# A nanobody against the helical face of a Roadblock/LC7 protein

A leucine on one of the target's helices sat amid the charged and polar side chains of this site, with the nanobody's CDR1 and CDR2 gathered around it. The target was a Roadblock/LC7 domain-containing protein from a Candidatus Lokiarchaeota archaeon. Every structure here was computed, as was every effect on binding, and none came from an experiment.

The target: MSKESSEQPVVKNVRLILDEIKKKGNLNGVLFSYKEGSLIADNIEAQLDKSVFSSMCASVLESASSLGKSSGGLKLKKIITELESQIIIILECSDDTFLTLLLNQNSETGKILSNINYYIRKIILLYEQRK

The starting nanobody: QVQLVESGGGLVQAGGSLRLSCAASGFTISEGVIYWYRQAPGKEREWVAAIAGGTGRTRYADSVKGRFTISRDNAKNTVYLQMNSLKPEDTAVYYCNVFLISSSDELLDYWGQGTQVTVSA

Backbone model:
């Protein structure tokens, strides 16, 4: 049985948009998650516990949002985590969802960041059509 | 072939109203999400409003909330943007946009030609 055999149609459609983001940015992958930590859709090919990773990113987002609130009620725009050989960018999508981008040294960071809000908007409205 | 044709732009005094139309052909608007964007001279194109053609759910940019209303008429395959309490800052070319996923899982992104809105002080 393939990993994707029971996937909801809306999740497949969201993944197609994630694939476009991944291609345009030359990224390692993209994840779309609930802020409570559960994963909605991804296109990660690496050996990674996706559920654990999504939960950790949600925790980072929660902490960074709290930091903004403590710093005079400022709204979080994005989180950039620079690791030894990878950059992780976390972006809020809606009140209860967020996007995680996995970048490498060859990624088109400027290109994807200048267009990312366009894609986020497409994802959110597509996902809200699920009902 | 997908086409989007905007109409209804024009010159209006601040505080006035305009209603833009986006007539769609080549697809049924219930199949996708229809967006309004605008581009002021010397500025990047910015998102204004969106409607999910199937559900009728709407979203608005903060700068237009309470003043603009997006709606659809599925029978006429048309999306509207009612713009009230217009400000000079609303002056721009307004574009209709649709994002579709084809039966072969291709992402298709179509834009109209735009309609000019000018709001005089």
């Amino acid at each position: 049985m393939s990993k994707e055999s029971s996937e909801q149609p809306v999740v497949k459609n969201v993944r197609l948009i994630l694939d476009e983001i991944k291609k345009k940015g030359n990224l390692n992958g993209v994840l779309f998650s609930y802020k409570e930590g559960s994963l909605i859709a991804d296109n990660i090919e690496a050996q990674l516990d996706k559920s654990v990773f999504s939960s950790m990113c949600a925790s980072v987002l929660e902490s960074a949002s709290s930091l903004g609130k403590s710093s005079g009620g400022l709204k979080l725009k994005k989180i950039i985590t620079e690791l030894e050989s990878q950059i992780i960018i976390i972006l809020e999508c809606s009140d209860d969802t967020f996007l995680t981008l996995l970048l490498n040294q060859n990624s088109e960071t400027g290109k994807i960041l200048s267009n990312i809000n366009y894609y986020i908007r497409k994802i959110i409205l597509l996902y809200e059509q699920r009902k | 072939q997908v086409q989007l044709v905007e109409s209804g732009g024009g010159l209006v005094q601040a505080g006035g109203s305009l209603r833009l139309s986006c007539a769609a052909s080549g697809f049924t608007i219930s199949e996708g999400v229809i967006y309004w964007y605008r581009q002021a001279p010397g500025k990047e194109r910015e998102w204004v409003a969106a409607i999910a053609g199937g559900t009728g759910r709407t979203r608005y940019a903060d700068s237009v909330k309470g003043r603009f209303t997006i709606s659809r008429d599925n029978a006429k395959n048309t999306v509207y943007l009612q713009m009230n309490s217009l400000k000079p800052e609303d002056t721009a070319v307004y574009y209709c946009n649709v994002f579709l996923i084809s039966s072969s899982d291709e992402l298709l992104d179509y834009w109209g030609q735009g309609t000019q809105v000018t709001v005089s002080a």

That leucine was the target's L125. Nearby, the nanobody's framework met the target's Y118 and R121, while its CDR3 reached from K122 across to a helical stretch bearing K12, L16, I17 and E20. Numbering runs sequentially along each chain and follows no antibody scheme. Each step changed a nanobody residue in the template, meaning the best design up to that point.

## Around the target's K122

We began in CDR3, where F99→L made predicted binding weaker. Phenylalanine had rested against the target's I17 and K122, and leucine reached the same partners. Presumably the broad ring covered the isoleucine and the lysine's hydrocarbon stem more fully. The template kept F99.

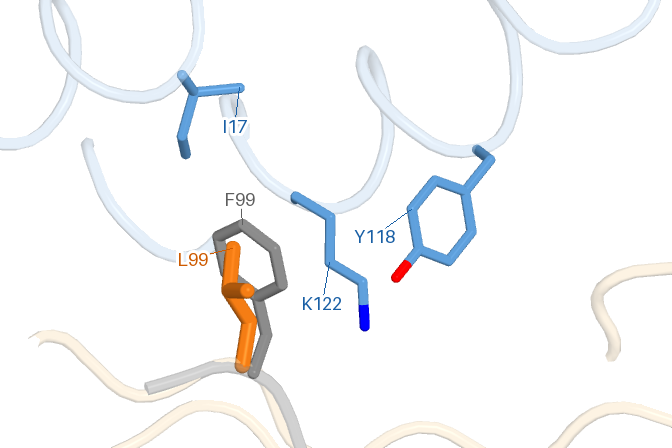
F99→L beside the target's I17, Y118 and K122, with the old side chain gray, the new one orange and the target's residues blue. Only one of the repeated predictions is pictured each time, with dashes for its possible hydrogen bonds; the discussion ignores those that don't recur across predictions.

Now, when it came to Y35→F in CDR1, modelled binding to the target got better. Tyrosine had touched the target's R121, K122 and L125, while phenylalanine held only R121 and K122. Elsewhere, K122 traded a hydrogen bond with the binder's N97 for a salt bridge with its D109, and the binder's L107 left the target's I17. Removing the hydroxyl may have spared a polar group from burial, or let the lysine find a better partner. F35 entered the template.

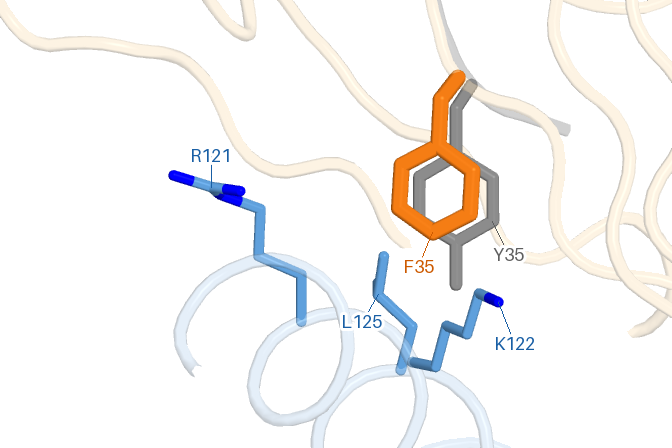
Y35→F with the target's R121, K122 and L125.

## The CDR2 and CDR3 flanks

In this model, G54→S appeared to leave the binder no better or worse at binding the target. This CDR2 glycine had only grazed the target's Q129, and serine formed a hydrogen bond to it. Such a bond may gain little when it merely replaces one to water. Glycine stayed.

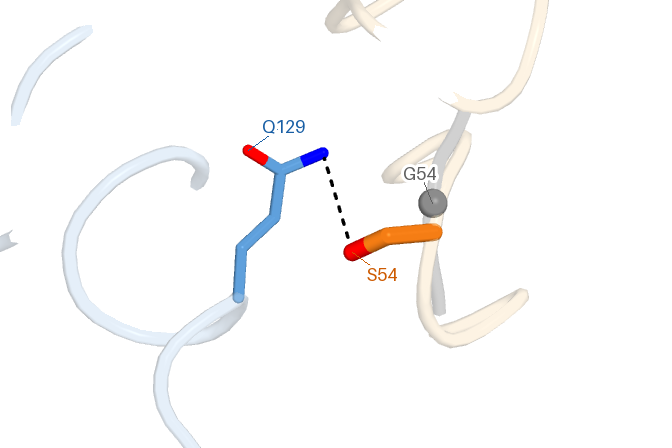
G54→S next to the target's Q129.

Over in CDR3, L107→V made computed binding weaker. Both side chains lay against the target's L16 and E20, but valine is a carbon shorter and branches close to the backbone, so it probably made a looser fit. We kept leucine.

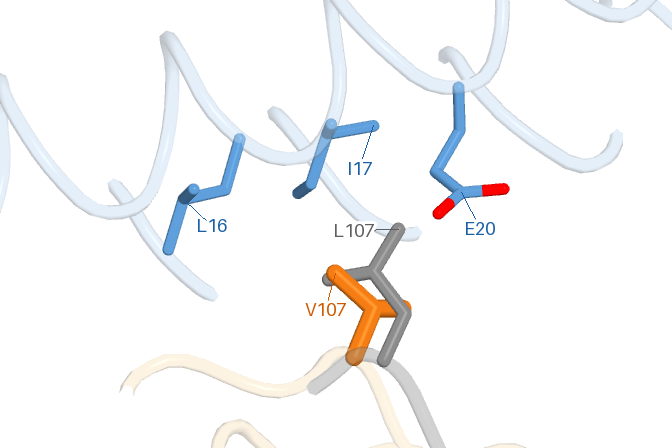
L107→V with the target's L16, I17 and E20.

When it came to R57→Y in CDR2, predicted binding improved. Arginine had simply leaned on the target's E128. Tyrosine lay against both E128 and Q129 and hydrogen-bonded to the glutamate, and the binder's T55 gained a hydrogen bond to Q129. The binder's R59 lost touch with the target's I124, and its D109 lost a hydrogen bond to Y118. A flat ring with a polar tip seemed well suited to these long polar side chains, and Y57 joined the template.

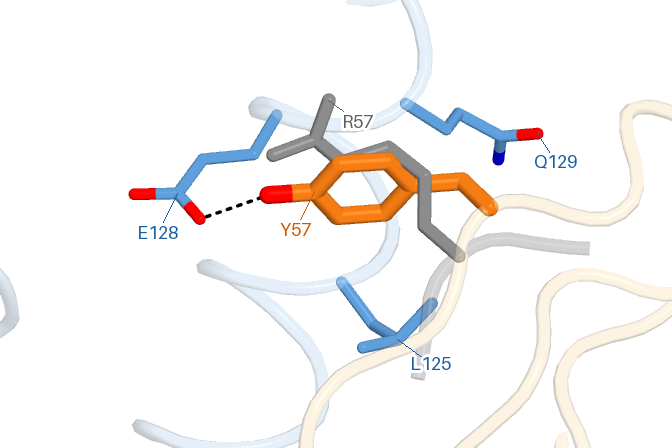
R57→Y with the target's L125, E128 and Q129.

In the model, L107→N appeared to leave the binder far worse at binding the target. Leucine had covered the target's L16 and E20, but with asparagine the complex could not be placed reliably, so there were no new contacts to read. A polar amide was plausibly a poor partner for the target's leucine. The template stood.

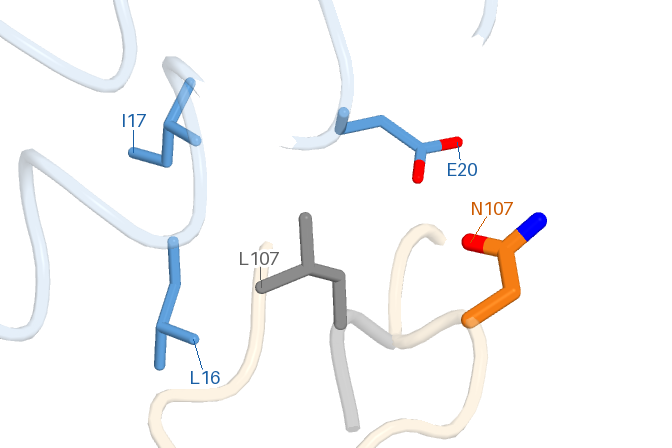
L107→N laid onto the earlier design's pose, with the target's L16, I17 and E20.

Back in CDR2, Y57→E made predicted binding much weaker. The ring's contacts with the target's E128 and Q129 vanished, hydrogen bond included, and a negative charge now sat close to E128. The binder's A50 also left L125, and its T55 lost the bond to Q129, although D109 regained its bond to the target's Y118. Repulsion probably compounded the loss of the ring, and tyrosine remained.

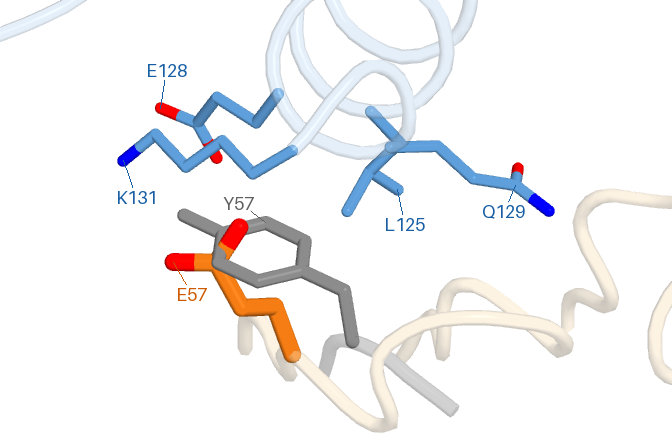
Y57→E with the target's L125, E128, Q129 and K131.

Now, with A52→F, modelled binding got far worse. This CDR2 alanine had touched the target's Q129, and phenylalanine reached L125 as well. But the binder's V33 and A50 both came away from L125, and its T55 lost the hydrogen bond to Q129, even as L107 recovered the target's I17. The ring seemed to have wedged its neighbors off the helix, so alanine stayed.

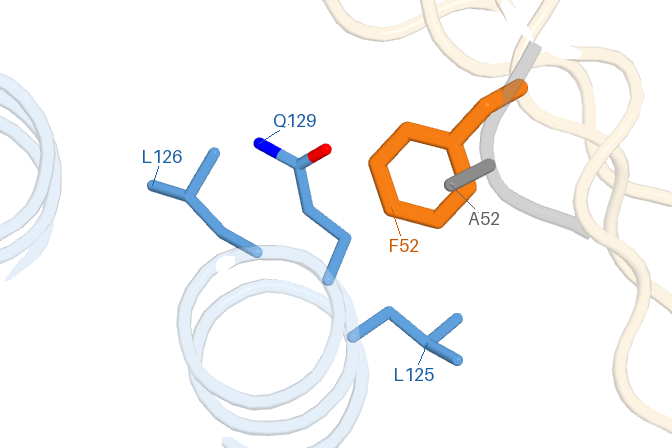
A52→F with the target's L125, L126 and Q129.

In this model, R59→W, also in CDR2, appeared to leave the binder much poorer at binding. Arginine had touched the target's L125 and formed a salt bridge with E128. Tryptophan spread over L125, E128 and Q129 and hydrogen-bonded to E128, while the binder's N97, L107 and D109 regained their original contacts. Yet the salt bridge was gone, V33 and A50 again left the target's L125, and T55 lost its bond to Q129. Lost charge pairing and crowding could both have contributed, and R59 was retained.

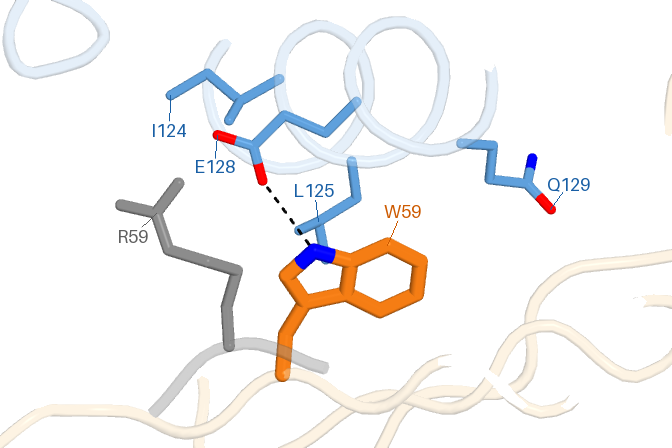
R59→W with the target's I124, L125, E128 and Q129.

In CDR3, L107→D made predicted binding far weaker. As with asparagine, no trustworthy arrangement of the complex emerged. Aspartate would have put a negative charge where leucine met the target's L16 and E20, but neutral asparagine had fared badly too, so charge need not be the explanation. Taken with valine, the results suggested a need for a hydrophobic side chain with enough reach. Leucine stayed.

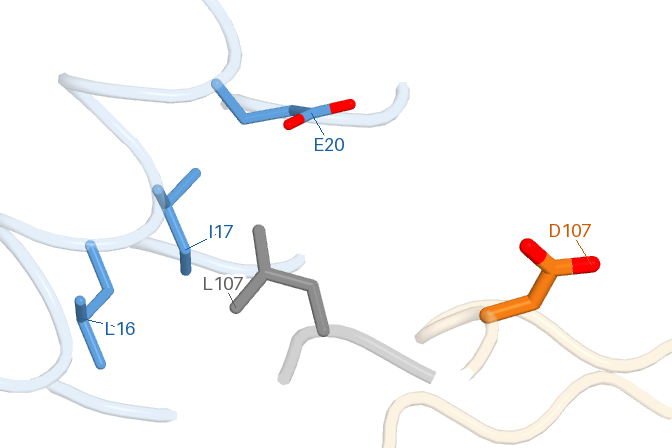
L107→D laid onto the earlier design's pose, with the target's L16, I17 and E20.

When it came to T55→Q in CDR2, computed binding got much worse. Threonine had nestled against the target's Q129 and hydrogen-bonded to it, whereas glutamine found no lasting contact. The backbone of the binder's G53 picked up a bond to Q129, and at the target's Y118, the binder's D109 regained its bond while Y37 slipped away. A short side chain apparently fitted this spot better, and we kept threonine.

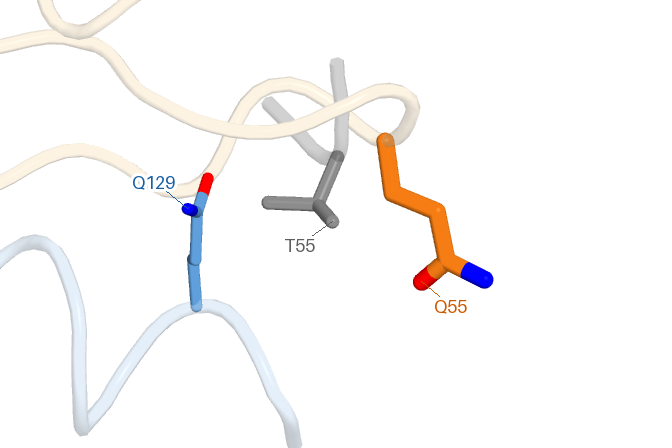
T55→Q next to the target's Q129.

## CDR1 and the surrounding loops

In this model, V33→L in CDR1 appeared to leave the binder better at binding the target. Valine had touched the target's L125, and leucine extended to L126 as well. The binder's A52 and Y57 also settled onto L125 as R59 left it, and the framework's R45 met the target's Y118. The extra reach probably let the binder cover this hydrophobic patch more completely. L33 went into the template.

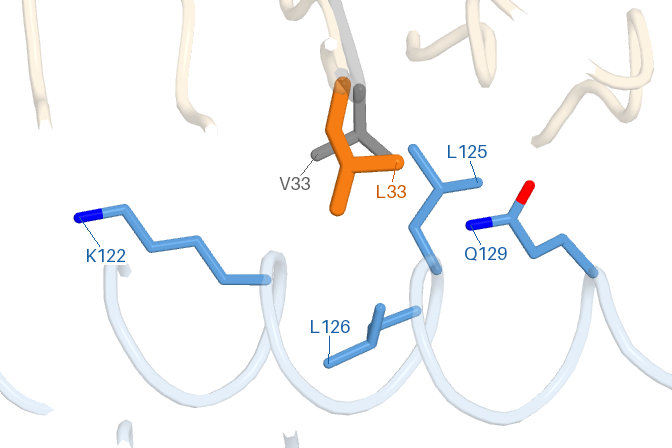
V33→L with the target's K122, L125, L126 and Q129.

On that template, Y57→R made predicted binding weaker. The restored arginine formed a salt bridge with the target's E128, but gave up the ring's contacts with L125 and Q129. The binder's Y37 and R45 left the target's Y118, and A50 left L125, although L33 reached K122 and D109 bonded to Y118. Broad coverage seemed to matter more here than an opposite charge, so tyrosine stayed.

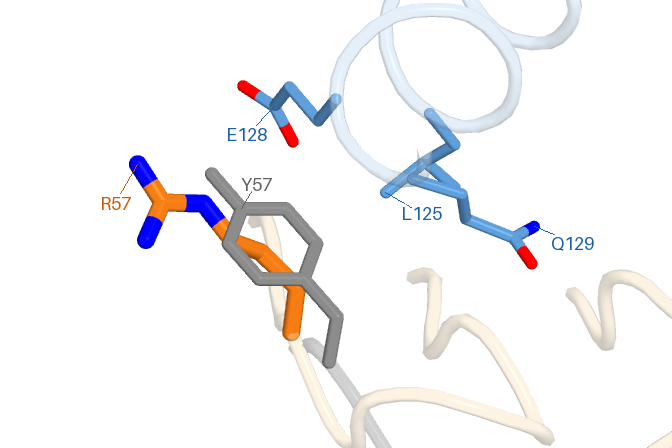
Y57→R with the target's L125, E128 and Q129.

Now, when it came to L33→F, modelled binding stayed about where it was. Phenylalanine kept the target's L125 and L126 and added Q129, but the binder's A52 came off L125 and its T55 sat less closely against Q129. Gains and losses may have cancelled, and the template kept leucine.

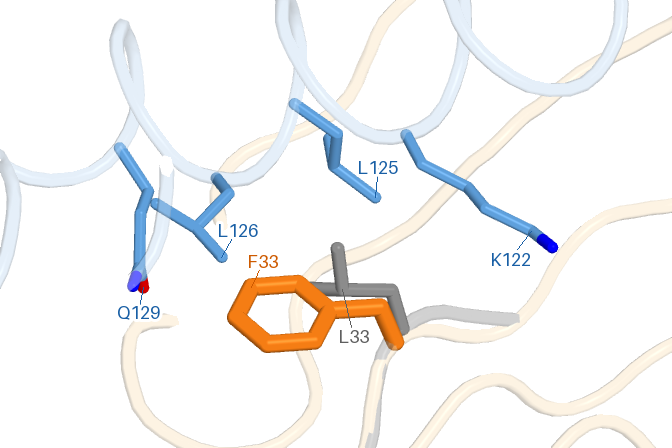
L33→F with the target's K122, L125, L126 and Q129.

In the model, D105→K in CDR3 appeared to leave binding much the same. Aspartate had formed a salt bridge with the target's K12 and touched L16, and lysine kept only the L16 contact. That a charge reversal mattered so little suggested the bridge contributed little, perhaps because it was exposed to water. D105 remained.

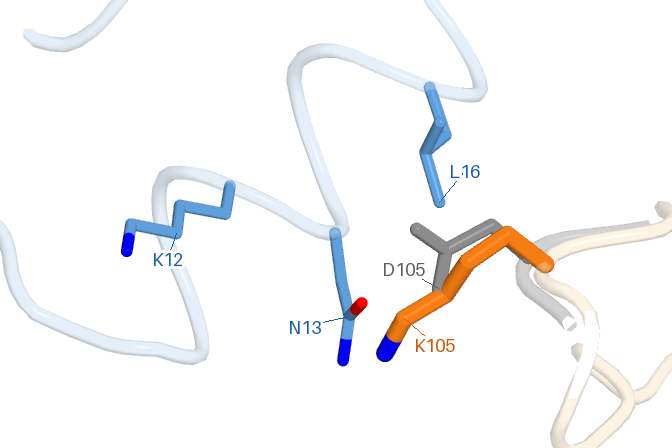
D105→K with the target's K12, N13 and L16.

In CDR2, T55→Y made predicted binding weaker. Threonine's close, hydrogen-bonded contact with the target's Q129 gave way to a glancing one, although the binder's L33 gained contact with K122. Like glutamine, tyrosine was probably too long to offer its polar group at the right place. Threonine stayed.

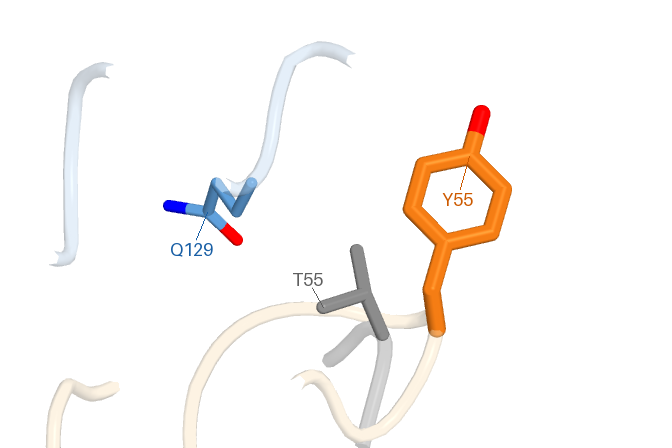
T55→Y next to the target's Q129.

## The whole interface

The best design carried Y35→F + R57→Y + V33→L. It was predicted to bind far better than the starting nanobody, and its interface was modelled with confidence.

Its sequence: QVQLVESGGGLVQAGGSLRLSCAASGFTISEGLIFWYRQAPGKEREWVAAIAGGTGYTRYADSVKGRFTISRDNAKNTVYLQMNSLKPEDTAVYYCNVFLISSSDELLDYWGQGTQVTVSA

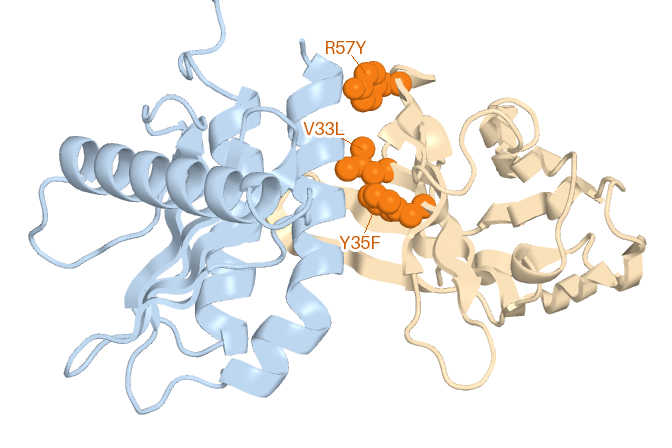
The final complex, with the target pale blue, the binder pale orange and the side chains that differ from the start as orange spheres.

So what did this target want? At the center, the predictions favored hydrophobic cover for its L125 and L126, with leucine or phenylalanine at binder position 33. They also favored aromatic rings against its K122, with phenylalanine preferred to tyrosine at binder position 35 and to leucine at 99. In the final model, the binder's D109 paired with that lysine and framework residues lay against the target's Y118 and R121, though none of those binder positions was varied.

At the target's E128 and Q129, the predictions favored the binder's tyrosine at 57, arginine at 59, compact threonine at 55 and small alanine at 52. Against the target's L16 and E20, they favored leucine at binder position 107, whereas a hydrogen bond from position 54 and the charge at 105 made little difference.

They argued against a shorter or polar side chain at binder position 107, an acid at 57, long side chains at 55, and bulky rings at 52 or 59, where new contacts came at the expense of the neighbors' hold on the target's L125.